# Reading an Antibody Interface on a Phage Head-Tail Adaptor

The target is a phage head-tail adaptor from Sphingomonas, possibly one domain of it; its residues are written without a prefix: MSRPGELSGRLRERIAILRRDEARDALGGADGGWHPMGDAWAAIEPAGTGAPVAGEAIRARPRWRMTVRAGAGLMPGDRIRWRGAVLRVRQATADPRLPDRILAEAEEEP

The starting template is an antibody Fv, its heavy chain marked H: and its light chain L:, each numbered sequentially from its first residue: VH: QVQLQQPGAEVVKPGASVRLSCKASGYTFTNSYMNWVKQRPGQGLEWIGNIFPYWNAINHNEKFKSKATLTADTSSSTAYMQLSSLTSDDSAVYYCARSIPGASYLAYWGQGTTLTVSS VL: DVQMTQSPASLSVSVGETVTITCRASENIGSSLAWYQQKQGKSPQLLVYAASNLAAGVPSRFSGSGSGTQYSLKINSLQSEDFGSYYCQHSLDGKTTFGSGTKLEIK

Backbone model:
Amino acid sequence: MSRPGELSGRLRERIAILRRDEARDALGGADGGWHPMGDAWAAIEPAGTGAPVAGEAIRARPRWRMTVRAGAGLMPGDRIRWRGAVLRVRQATADPRLPDRILAEAEEEP
Amino acid sequence: QVQLQQPGAEVVKPGASVRLSCKASGYTFTNSYMNWVKQRPGQGLEWIGNIFPYWNAINHNEKFKSKATLTADTSSSTAYMQLSSLTSDDSAVYYCARSIPGASYLAYWGQGTTLTVSS
Amino acid sequence: DVQMTQSPASLSVSVGETVTITCRASENIGSSLAWYQQKQGKSPQLLVYAASNLAAGVPSRFSGSGSGTQYSLKINSLQSEDFGSYYCQHSLDGKTTFGSGTKLEIK
Repeated sequence: MSRPGELSGRLRERIAILRRDEARDALGGADGGWHPMGDAWAAIEPAGTGAPVAGEAIRARPRWRMTVRAGAGLMPGDRIRWRGAVLRVRQATADPRLPDRILAEAEEEP
Repeated sequence: QVQLQQPGAEVVKPGASVRLSCKASGYTFTNSYMNWVKQRPGQGLEWIGNIFPYWNAINHNEKFKSKATLTADTSSSTAYMQLSSLTSDDSAVYYCARSIPGASYLAYWGQGTTLTVSS
Repeated sequence: DVQMTQSPASLSVSVGETVTITCRASENIGSSLAWYQQKQGKSPQLLVYAASNLAAGVPSRFSGSGSGTQYSLKINSLQSEDFGSYYCQHSLDGKTTFGSGTKLEIK
């Protein structure tokens, strides 16, 4: 059972969200560039079961599980700047039982 | 080209409700916040709230949480704001504005709807 | 809740002068700050995003600066079309706050 204070207490990591601009040059930057969308608070944990390969368990990049408030508007394909790392959001889902949050998985970019 | 179309004026009686519309074109409607901003004559800008249609996620300025109800119709690319229990303090220009992408920067604005609450 | 305080509230200046408008946040907001211009009877227009980046089509006489809790908008060599109101703005977690505004009038 999720309570209002329980989510807030977990959201302790500051992230910056970046998104590609669909509209040409509204912000005056290079076409198709990554634009800062502002900060959000997140809960961030290592993703548990990303090791797909039997035999040669070599992972390409660290993966992370993230929780943000739904109002932060995080989407698949976004970049996340967090503690000096740049991540890419691979998946994002909304659980209808917990409509106040978005659950995402992200992977470090080179 | 991004366009946000709003009716120019609405006149309503005190105590009634009104639903203001903002029809969007020229971008993927579900992937941007649609914001609503109030401006009384001679006054500054007040942010009312926004909706992110992809998640149907709504943020409010706490001041307006009981006054304004935000919805979006993705099939018509139209955002709506219903204002309830109207008083003369609700007489203002109401803008819709699209954030580029995310919520941070209101890069595209409608022309505004002038709401007059008058007996 | 972040409060945004602008100063001055109004300013009378002549064409050709240099103007600086300030915005103070009640807490550190990083570079998450924008500036808007609103001319009389018109919709607001985005001038500056992420504290210092000019929006498309904005003349280079405008510049934004600042970090932490103090931010400025500077207009060099003011033109007659620059008169109007100016607002700073901050967003966090999808919520937006506008500053109180600065009215720039012709002297």

Structures and binding effects alike are computed here; none has been measured in a laboratory.

## The CDR-H3 tip and the light-chain framework

Trial 1. The likely effect of H:Ser104→Asn is that binding gets neither stronger nor weaker, by prediction. Ser104 lies in CDR-H3, where its side chain hydrogen-bonds to the backbone of Met37 and Gly38 and touches Met37. Asn104 bonds to Met37 backbone to backbone instead. H:Ala103 gains contact with Met37 and H:Tyr108 a hydrogen bond to the backbone of Ala26, while H:Tyr33 loses its contact with Gly73. These gains and losses may roughly cancel. The template keeps serine.

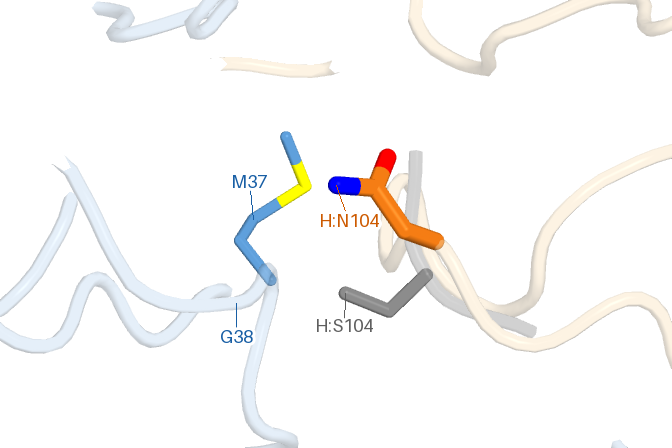
H:Ser104→Asn near target Met37 and Gly38, with the old side chain gray, the new one orange and the target blue. Here and below, any dashes link polar atoms that lie close in one sampled model; the text goes by what most predictions agree on, which may be fewer bonds.

Trial 2. Summary for H:Pro101→Ala with L:Tyr49→Ala: a predicted setback. Pro101, in CDR-H3, rests on Met37; Ala101 meets Arg19 and His35 instead. Tyr49, a light-chain framework residue, contacts Leu27 and hydrogen-bonds to its backbone. Ala49 still touches Leu27 but has no polar group in its side chain to make that bond, which may account for some of the loss. The pair cannot be separated here, and neither replacement is kept.

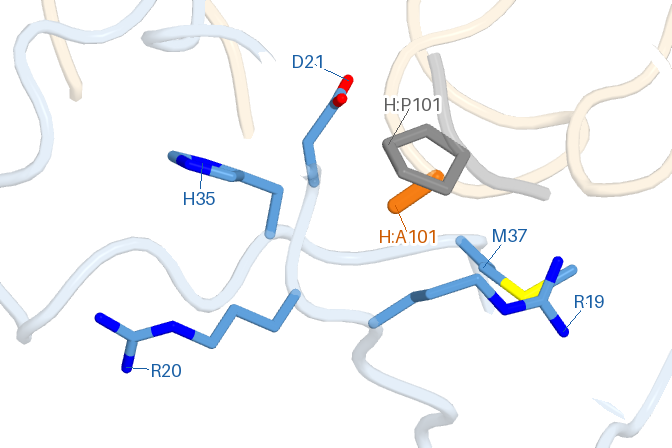
H:Pro101→Ala, with target Arg19, Arg20, Asp21, His35 and Met37.

## CDR-H2 over Met75, and the CDR-H3 tip again

Trial 3. Applied to the template, H:Tyr54→Leu strongly disfavors binding in the prediction. Tyr54 sits in CDR-H2 with its ring against Met75. With Leu54 the model offers no trustworthy placement of the binder, so the new contacts cannot be read. Leucine is nonpolar but has no aromatic ring, and the ring may be what this methionine surface needs. Tyrosine stays.

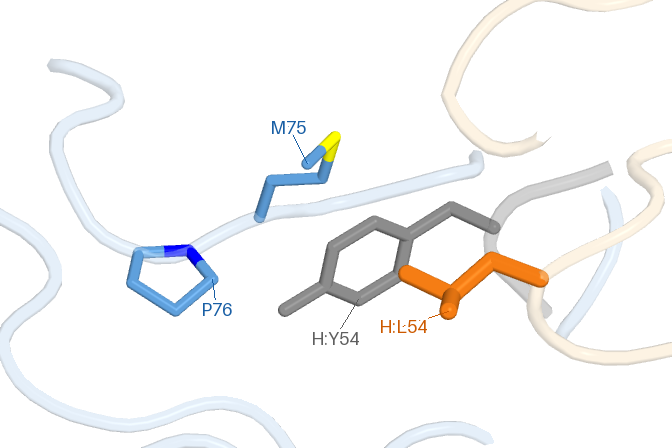
H:Tyr54→Leu, with target Met75 and Pro76.

Trial 4. With H:Pro101→Ala, the binder is expected to bind more tightly. This is the CDR-H3 replacement of trial 2, now on its own. Proline touches only Met37, whereas Ala101 reaches His35, Pro36 and Met37, and H:Tyr105 gains contact with Pro36. The smaller side chain may let the loop settle closer to this stretch. The comparison also suggests that losing L:Tyr49 was the costly part of trial 2. The template now carries Ala101.

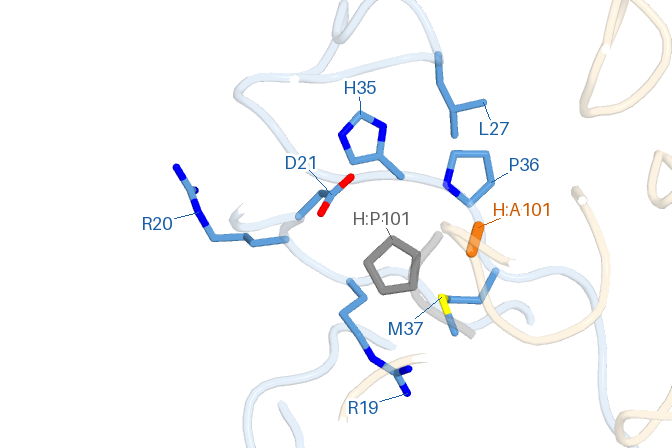
H:Pro101→Ala, with the target stretch His35 to Met37 and nearby Arg19, Arg20, Asp21 and Leu27.

Trial 5. If the binder undergoes H:Tyr54→Phe, H:Asn59→Tyr and L:Ser32→Thr, its complex with the target is predicted to form far less readily. In CDR-H2, Tyr54 contacts Met75 and Pro76, while the Asn59 side chain hydrogen-bonds to the backbone of Gly71 and rests on that glycine. In CDR-L1, Ser32 only grazes Gly38 and Asp39. No reliable arrangement emerges for the triple variant. Tyrosine is much larger than asparagine and may not fit against Gly71, but the trial does not isolate it. All three originals remain.

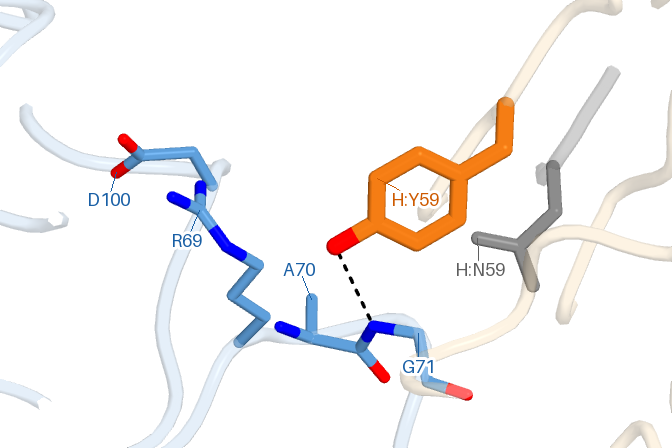
H:Asn59→Tyr, with target Arg69, Ala70, Gly71 and Asp100.

Trial 6. What H:Ser99→Asp with H:Ala101→Pro produces, where the target is concerned, is predicted weaker binding. Both positions are in CDR-H3. Residue 99 has no lasting contact with the target as serine or as aspartate. Ala101 covers His35, Pro36 and Met37; Pro101 gives these up and meets Asp21. That lost coverage is a likely contributor, in keeping with trial 4, though the share of Asp99 is unknown. The template keeps Ser99 and Ala101.

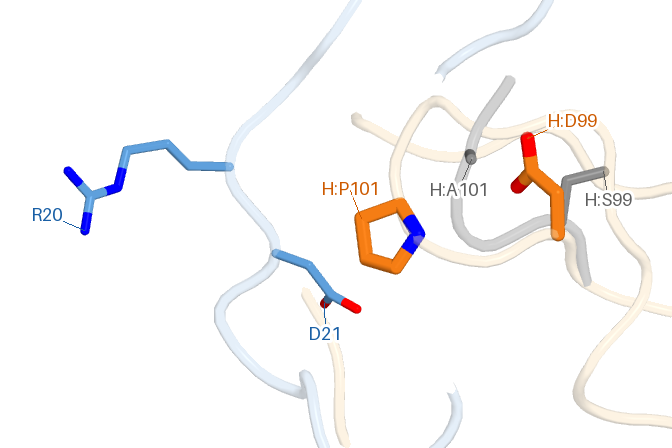
H:Ser99→Asp and H:Ala101→Pro, the old binder laid onto the new pose, with target Arg20 and Asp21.

## The light-chain edge and CDR-H1

Trial 7. The likely effect of L:Ser31→Phe is that binding gets much weaker, according to the model. Residue 31 lies in CDR-L1 and makes no steady contact with the target either before or after. The one recorded difference is distant: H:Tyr54 no longer touches Pro76. So small a change does not explain so large a predicted loss, and the cause stays open. Serine is retained.

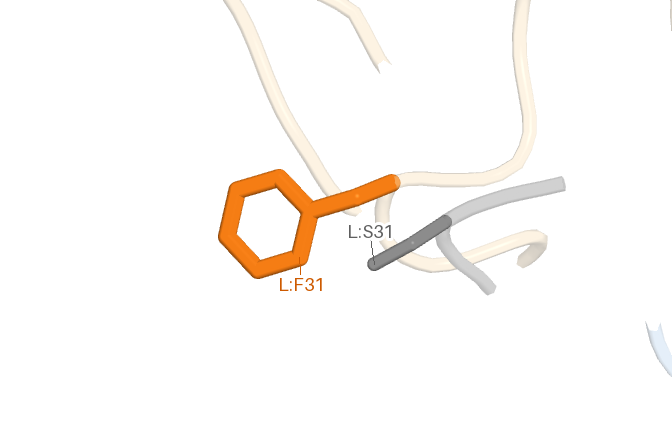
L:Ser31→Phe, with no target residue close enough to be drawn.

Trial 8. Summary for H:Asn31→Asp, H:Ser104→Arg and L:Leu92→Ile: a predicted setback. In CDR-H1, Asn31 contacts Met75 and its backbone hydrogen-bonds to Arg19; Asp31 holds neither. In CDR-H3, Ser104 gives up its bond to the Met37 backbone, and Arg104 rests on Gly38. In CDR-L3, Leu92 spans Arg14, Asp39, Ala40 and Trp41, while Ile92 has no steady contact. Elsewhere, H:Tyr33 gains Gly71, but H:Thr28 loses its bond to Glu22, H:Asn59 its contact with Gly71 and H:Tyr105 its contact with Pro36. Losing the broad leucine contact probably hurts, but the three effects are entangled. None is carried forward.

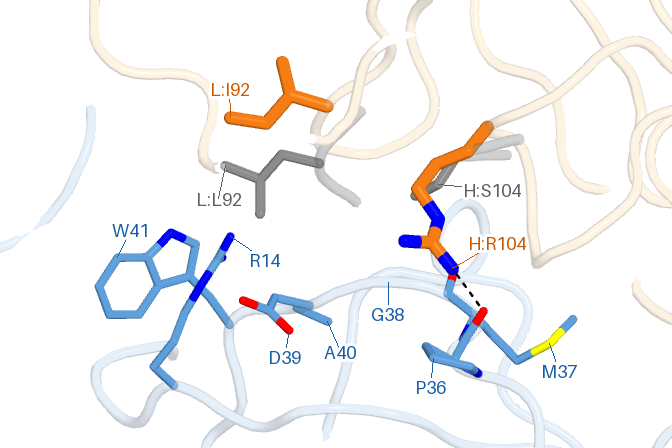
H:Ser104→Arg and L:Leu92→Ile, with target Arg14 and the stretch Pro36 to Trp41.

Trial 9. Applied to the template, H:Asn31→Gln, H:Ser99→Thr and H:Ala101→Pro together disfavor binding, by prediction. Gln31 keeps Met75 but loses the backbone hydrogen bond to Arg19. Residue 99 remains without steady contact. Pro101 again leaves His35, Pro36 and Met37, this time for Arg19, and H:Trp55 gains Gly73. As in trial 6, the reduced coverage by proline may contribute, without being separable from the rest. The template is unchanged.

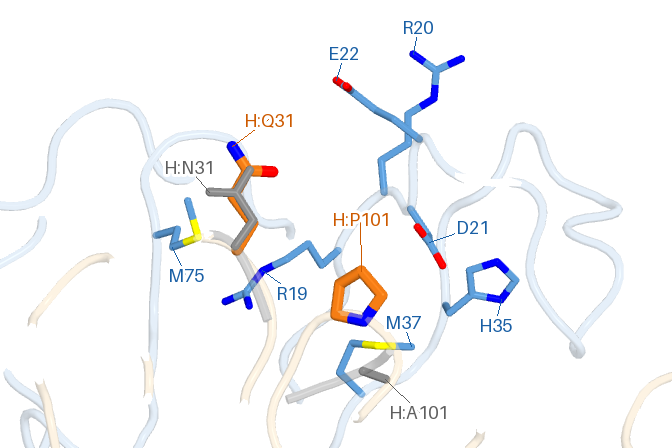
H:Asn31→Gln and H:Ala101→Pro, with target Arg19 to Glu22, His35, Met37 and Met75.

## The base, tip and far side of CDR-H3

Trial 10. With H:Ser99→Arg, the binder is expected to bind less tightly. The silent serine becomes an arginine whose side chain hydrogen-bonds to the backbone of Met37. H:Trp55 gains Gly73, and H:Ser104 gains contact with Met37 and a backbone-to-backbone bond with Pro36. On the light chain, however, Tyr49 loses its hydrogen bond to the Leu27 backbone, and Ala56 loses both its contact and its backbone pairing with Ala26. The bulky arginine may win its contacts at the light chain's expense. Ser99 stays.

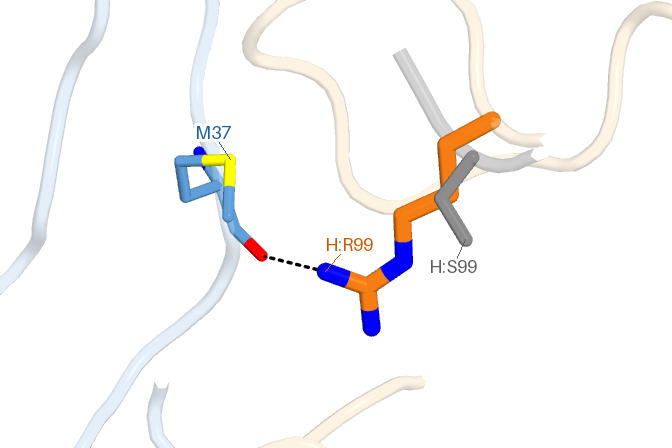
H:Ser99→Arg, with target Met37.

Trial 11. If the binder undergoes H:Gly102→Arg, its complex with the target is predicted to form less readily. Gly102, at the CDR-H3 tip, only brushes Met37. Arg102 contacts Ile17 and Met37 and hydrogen-bonds to the backbone of Ala72, yet H:Tyr54 loses Pro76 and H:Tyr105 loses Pro36. A large side chain where glycine had none may push these neighbors away. Glycine is kept.

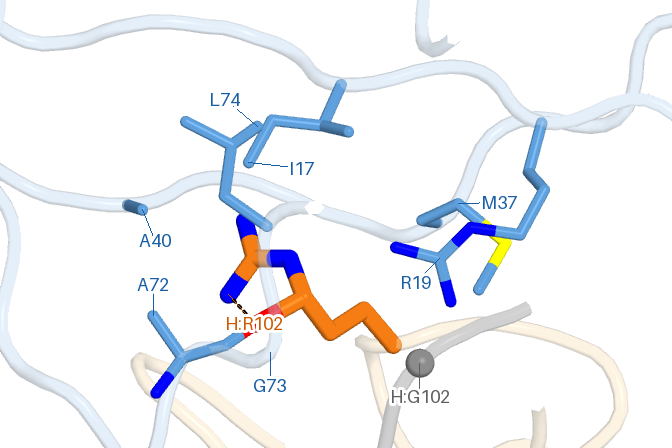
H:Gly102→Arg, with target Ile17, Arg19, Met37, Ala40 and Ala72 to Leu74.

Trial 12. What H:Tyr54→Phe, H:Ile100→Val and H:Tyr105→Arg produce, where the target is concerned, is predicted tighter binding. Phe54 keeps both Met75 and Pro76. Val100 trades Asp21, Ala26 and Leu27 for Asp25. Tyr105 had touched Pro36; Arg105 forms a salt bridge with Asp21, hydrogen-bonds to His35 and rests on Gly28. H:Arg98 gains a salt bridge with Asp25, the backbone of L:Asn28 a hydrogen bond to Arg14, and L:Asp93 a backbone pairing with Ala72. In exchange, L:Tyr49 loses Leu27 and L:Ala56 its backbone bond with Ala26. Opposite charges meeting may favor the new arrangement, but no single replacement can be credited. All three join Ala101 in the template.

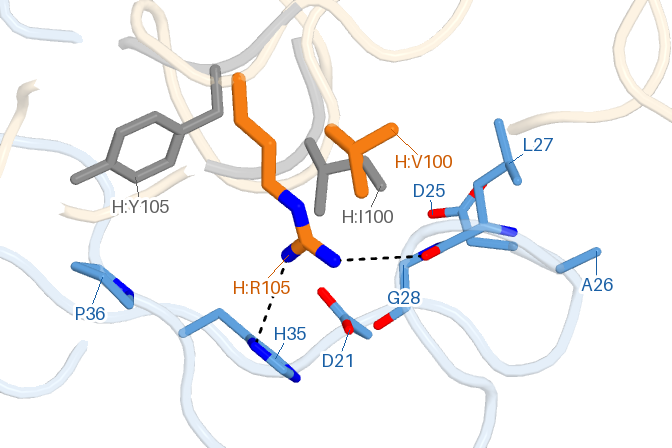
H:Ile100→Val and H:Tyr105→Arg, with target Asp21, Asp25 to Gly28, His35 and Pro36.

Trial 13. The likely effect of H:Gly102→Arg with L:Ser31→Phe is that binding gets much weaker, in the model's estimate. Arg102 turns a glancing touch on Met37 into a firmer contact. Ser31 grazes Pro36 and Asp39, and Phe31 has no steady contact. L:Asp93 also loses Ala40 and its backbone pairing with Ala72. That lost light-chain anchoring may matter, but the trial cannot assign it to either replacement. Gly102 and Ser31 remain.

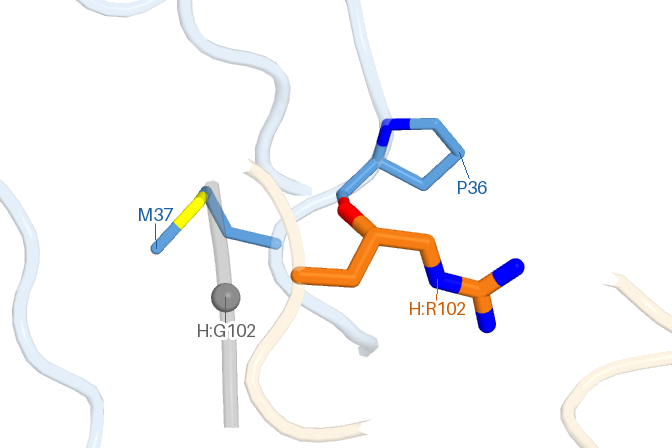
H:Gly102→Arg, with target Pro36 and Met37.

## The CDR-H2 anchor and its CDR-H3 neighbors

Trial 14. Summary for H:Trp55→Ile, H:Arg105→Lys and L:Gly94→Leu: a large predicted setback. In CDR-H2, Trp55 covers Ala92, Thr93, Ala94 and Ile102 and hydrogen-bonds to the backbone of Leu74. Arg105 holds Asp21, Gly28 and His35, while Gly94 in CDR-L3 lightly touches Gly71 and Ala72. The variant has no dependable pose. Isoleucine is smaller than tryptophan and cannot make its side-chain hydrogen bond, a plausible but unisolated cause. The template is left as it was.

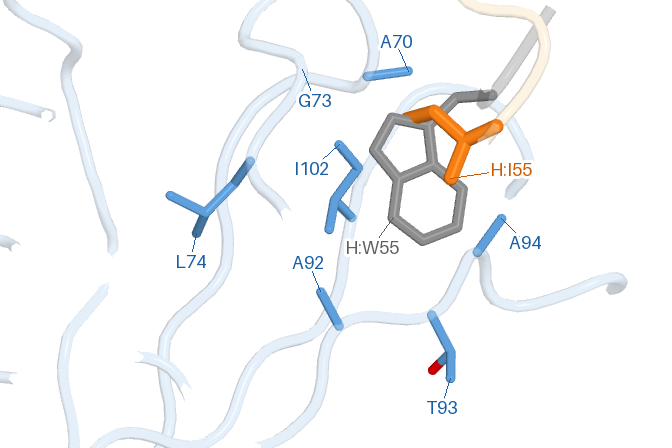
H:Trp55→Ile, with target Ala70, Gly73, Leu74, Ala92 to Ala94 and Ile102.

Trial 15. Applied to the template, H:Ser104→Gly strongly disfavors binding, by prediction. Ser104 now only skims Met37, and Gly104 has no steady contact. The wider losses are the salt bridge from H:Arg105 to Asp21, the backbone hydrogen bond from L:Asn28 to Arg14, and the contact of L:Leu92 with Trp41. Glycine is more flexible than serine and may loosen the loop. Serine stays.

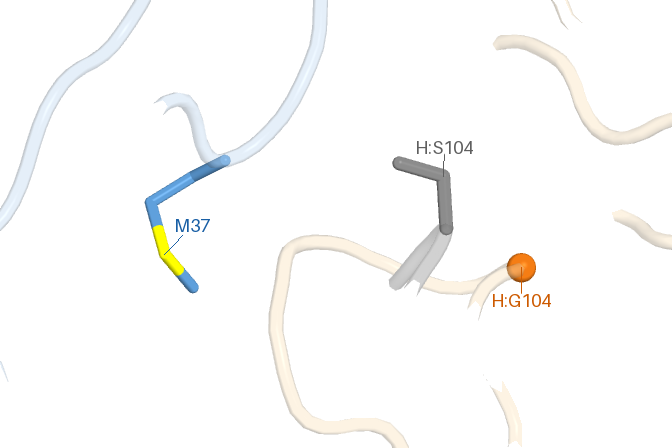
H:Ser104→Gly, with target Met37.

Trial 16. With H:Asn59→His and H:Tyr108→Leu, the binder is expected to bind far less tightly. Asn59 hydrogen-bonds to the Gly71 backbone and rests on that residue; Tyr108, late in CDR-H3, contacts Leu27. The double variant gives no pose worth interpreting. Histidine is bulkier than asparagine and leucine lacks tyrosine's ring, so either could contribute. Both originals are retained.

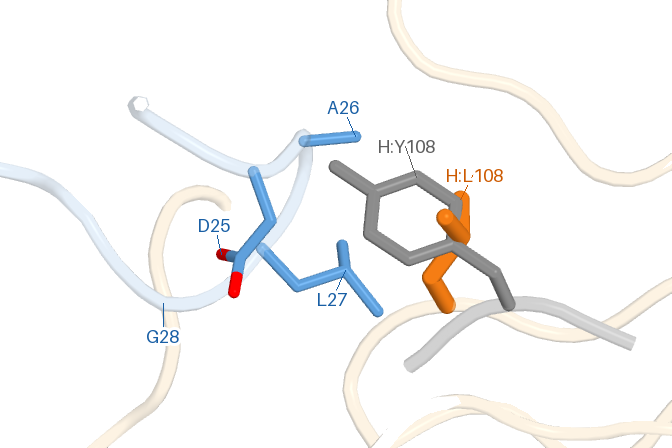
H:Tyr108→Leu, with target Asp25 to Gly28.

## The CDR-H3 tip and CDR-L1

Trial 17. If the binder undergoes H:Gly102→Arg, its complex with the target is predicted to form far less readily. Arg102 merely grazes Pro36, where glycine grazed Met37. Meanwhile H:Arg98 loses its salt bridge with Asp25, and H:Arg105 loses both Asp21 and His35. Another bulky, positively charged side chain may disturb the two arginines already in this loop. The result also shows that trial 13 needs no contribution from L:Phe31 to explain its loss. Glycine remains.

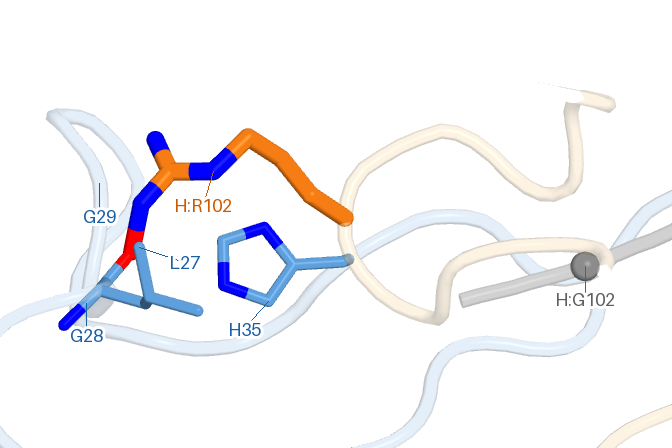
H:Gly102→Arg, the old binder laid onto the new pose, with target Leu27 to Gly29 and His35.

Trial 18. What H:Leu106→Pro with L:Ser31→Phe produces, where the target is concerned, is predicted tighter binding. Neither new residue has a steady contact, but the whole binder shifts. The backbone of H:Asn31 gains a hydrogen bond to Arg19, H:Ala101 contacts Pro36, and L:Glu27 forms a salt bridge with Arg14. H:Arg98 loses Asp25, and H:Arg105 loses Asp21 and His35, the same losses seen in trial 17. Proline stiffens a backbone and may reshape CDR-H3, but the pair is not separated. Both replacements enter the template.

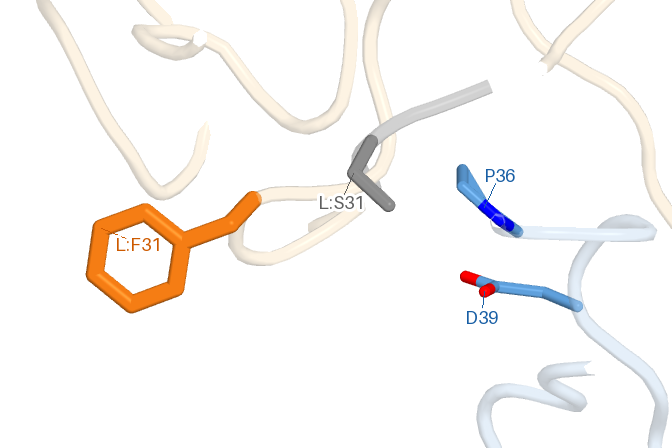
L:Ser31→Phe, with target Pro36 and Asp39.

## The complete interface

The best design overall is the template after trial 18, with a large predicted improvement over the start. It carries H:Tyr54→Phe, H:Ile100→Val, H:Pro101→Ala, H:Tyr105→Arg, H:Leu106→Pro and L:Ser31→Phe: VH: QVQLQQPGAEVVKPGASVRLSCKASGYTFTNSYMNWVKQRPGQGLEWIGNIFPFWNAINHNEKFKSKATLTADTSSSTAYMQLSSLTSDDSAVYYCARSVAGASRPAYWGQGTTLTVSS VL: DVQMTQSPASLSVSVGETVTITCRASENIGFSLAWYQQKQGKSPQLLVYAASNLAAGVPSRFSGSGSGTQYSLKINSLQSEDFGSYYCQHSLDGKTTFGSGTKLEIK

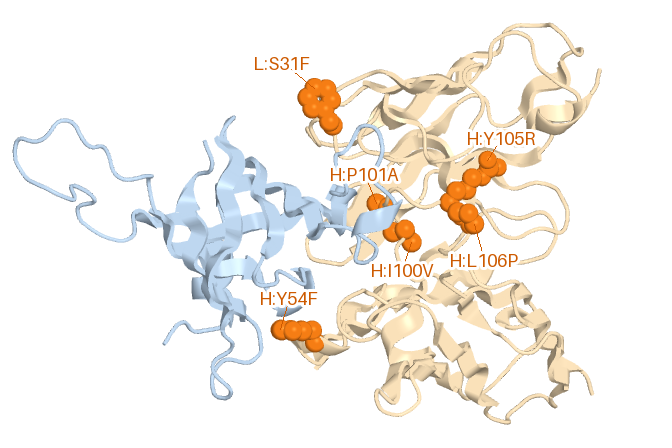
The whole final complex, target pale blue and binder pale orange, with side chains that differ from the start as orange spheres.

## What this target wants from a binder

The predictions favor a heavy chain that covers the target's Gly71 to Met75 and Ala92 to Ala94. Position H:54 wants an aromatic ring against Met75: phenylalanine serves in the final design, while leucine alone costs heavily. H:Trp55 and H:Asn59 pair broad contact or a snug fit with hydrogen bonds to the target backbone. Their replacements accompany large losses, though always alongside other changes.

Near Pro36 and Met37, CDR-H3 wants small residues. Alanine at H:101 beats proline when tested alone, and arginine at H:102 is unfavorable on two templates. H:Ser104 tolerates asparagine in the starting design, but glycine is costly later. Arginine at H:99 is also best avoided, even though it gains a hydrogen bond.

On the light chain, L:Leu92 offers nonpolar cover for Ala40 and Trp41, and L:Tyr49 contacts Asp31 and Pro36. Both seem worth keeping, on evidence from combined trials. Arg14 welcomes a partner such as L:Glu27 or L:His90. Charge pairing is no guarantee, since the salt bridges of H:Arg98 and H:Arg105 vanish in the best design. Finally, L:Phe31 is harmful alone on an earlier template yet present in the best one beside H:Pro106, so a replacement without direct contacts should be judged in its context.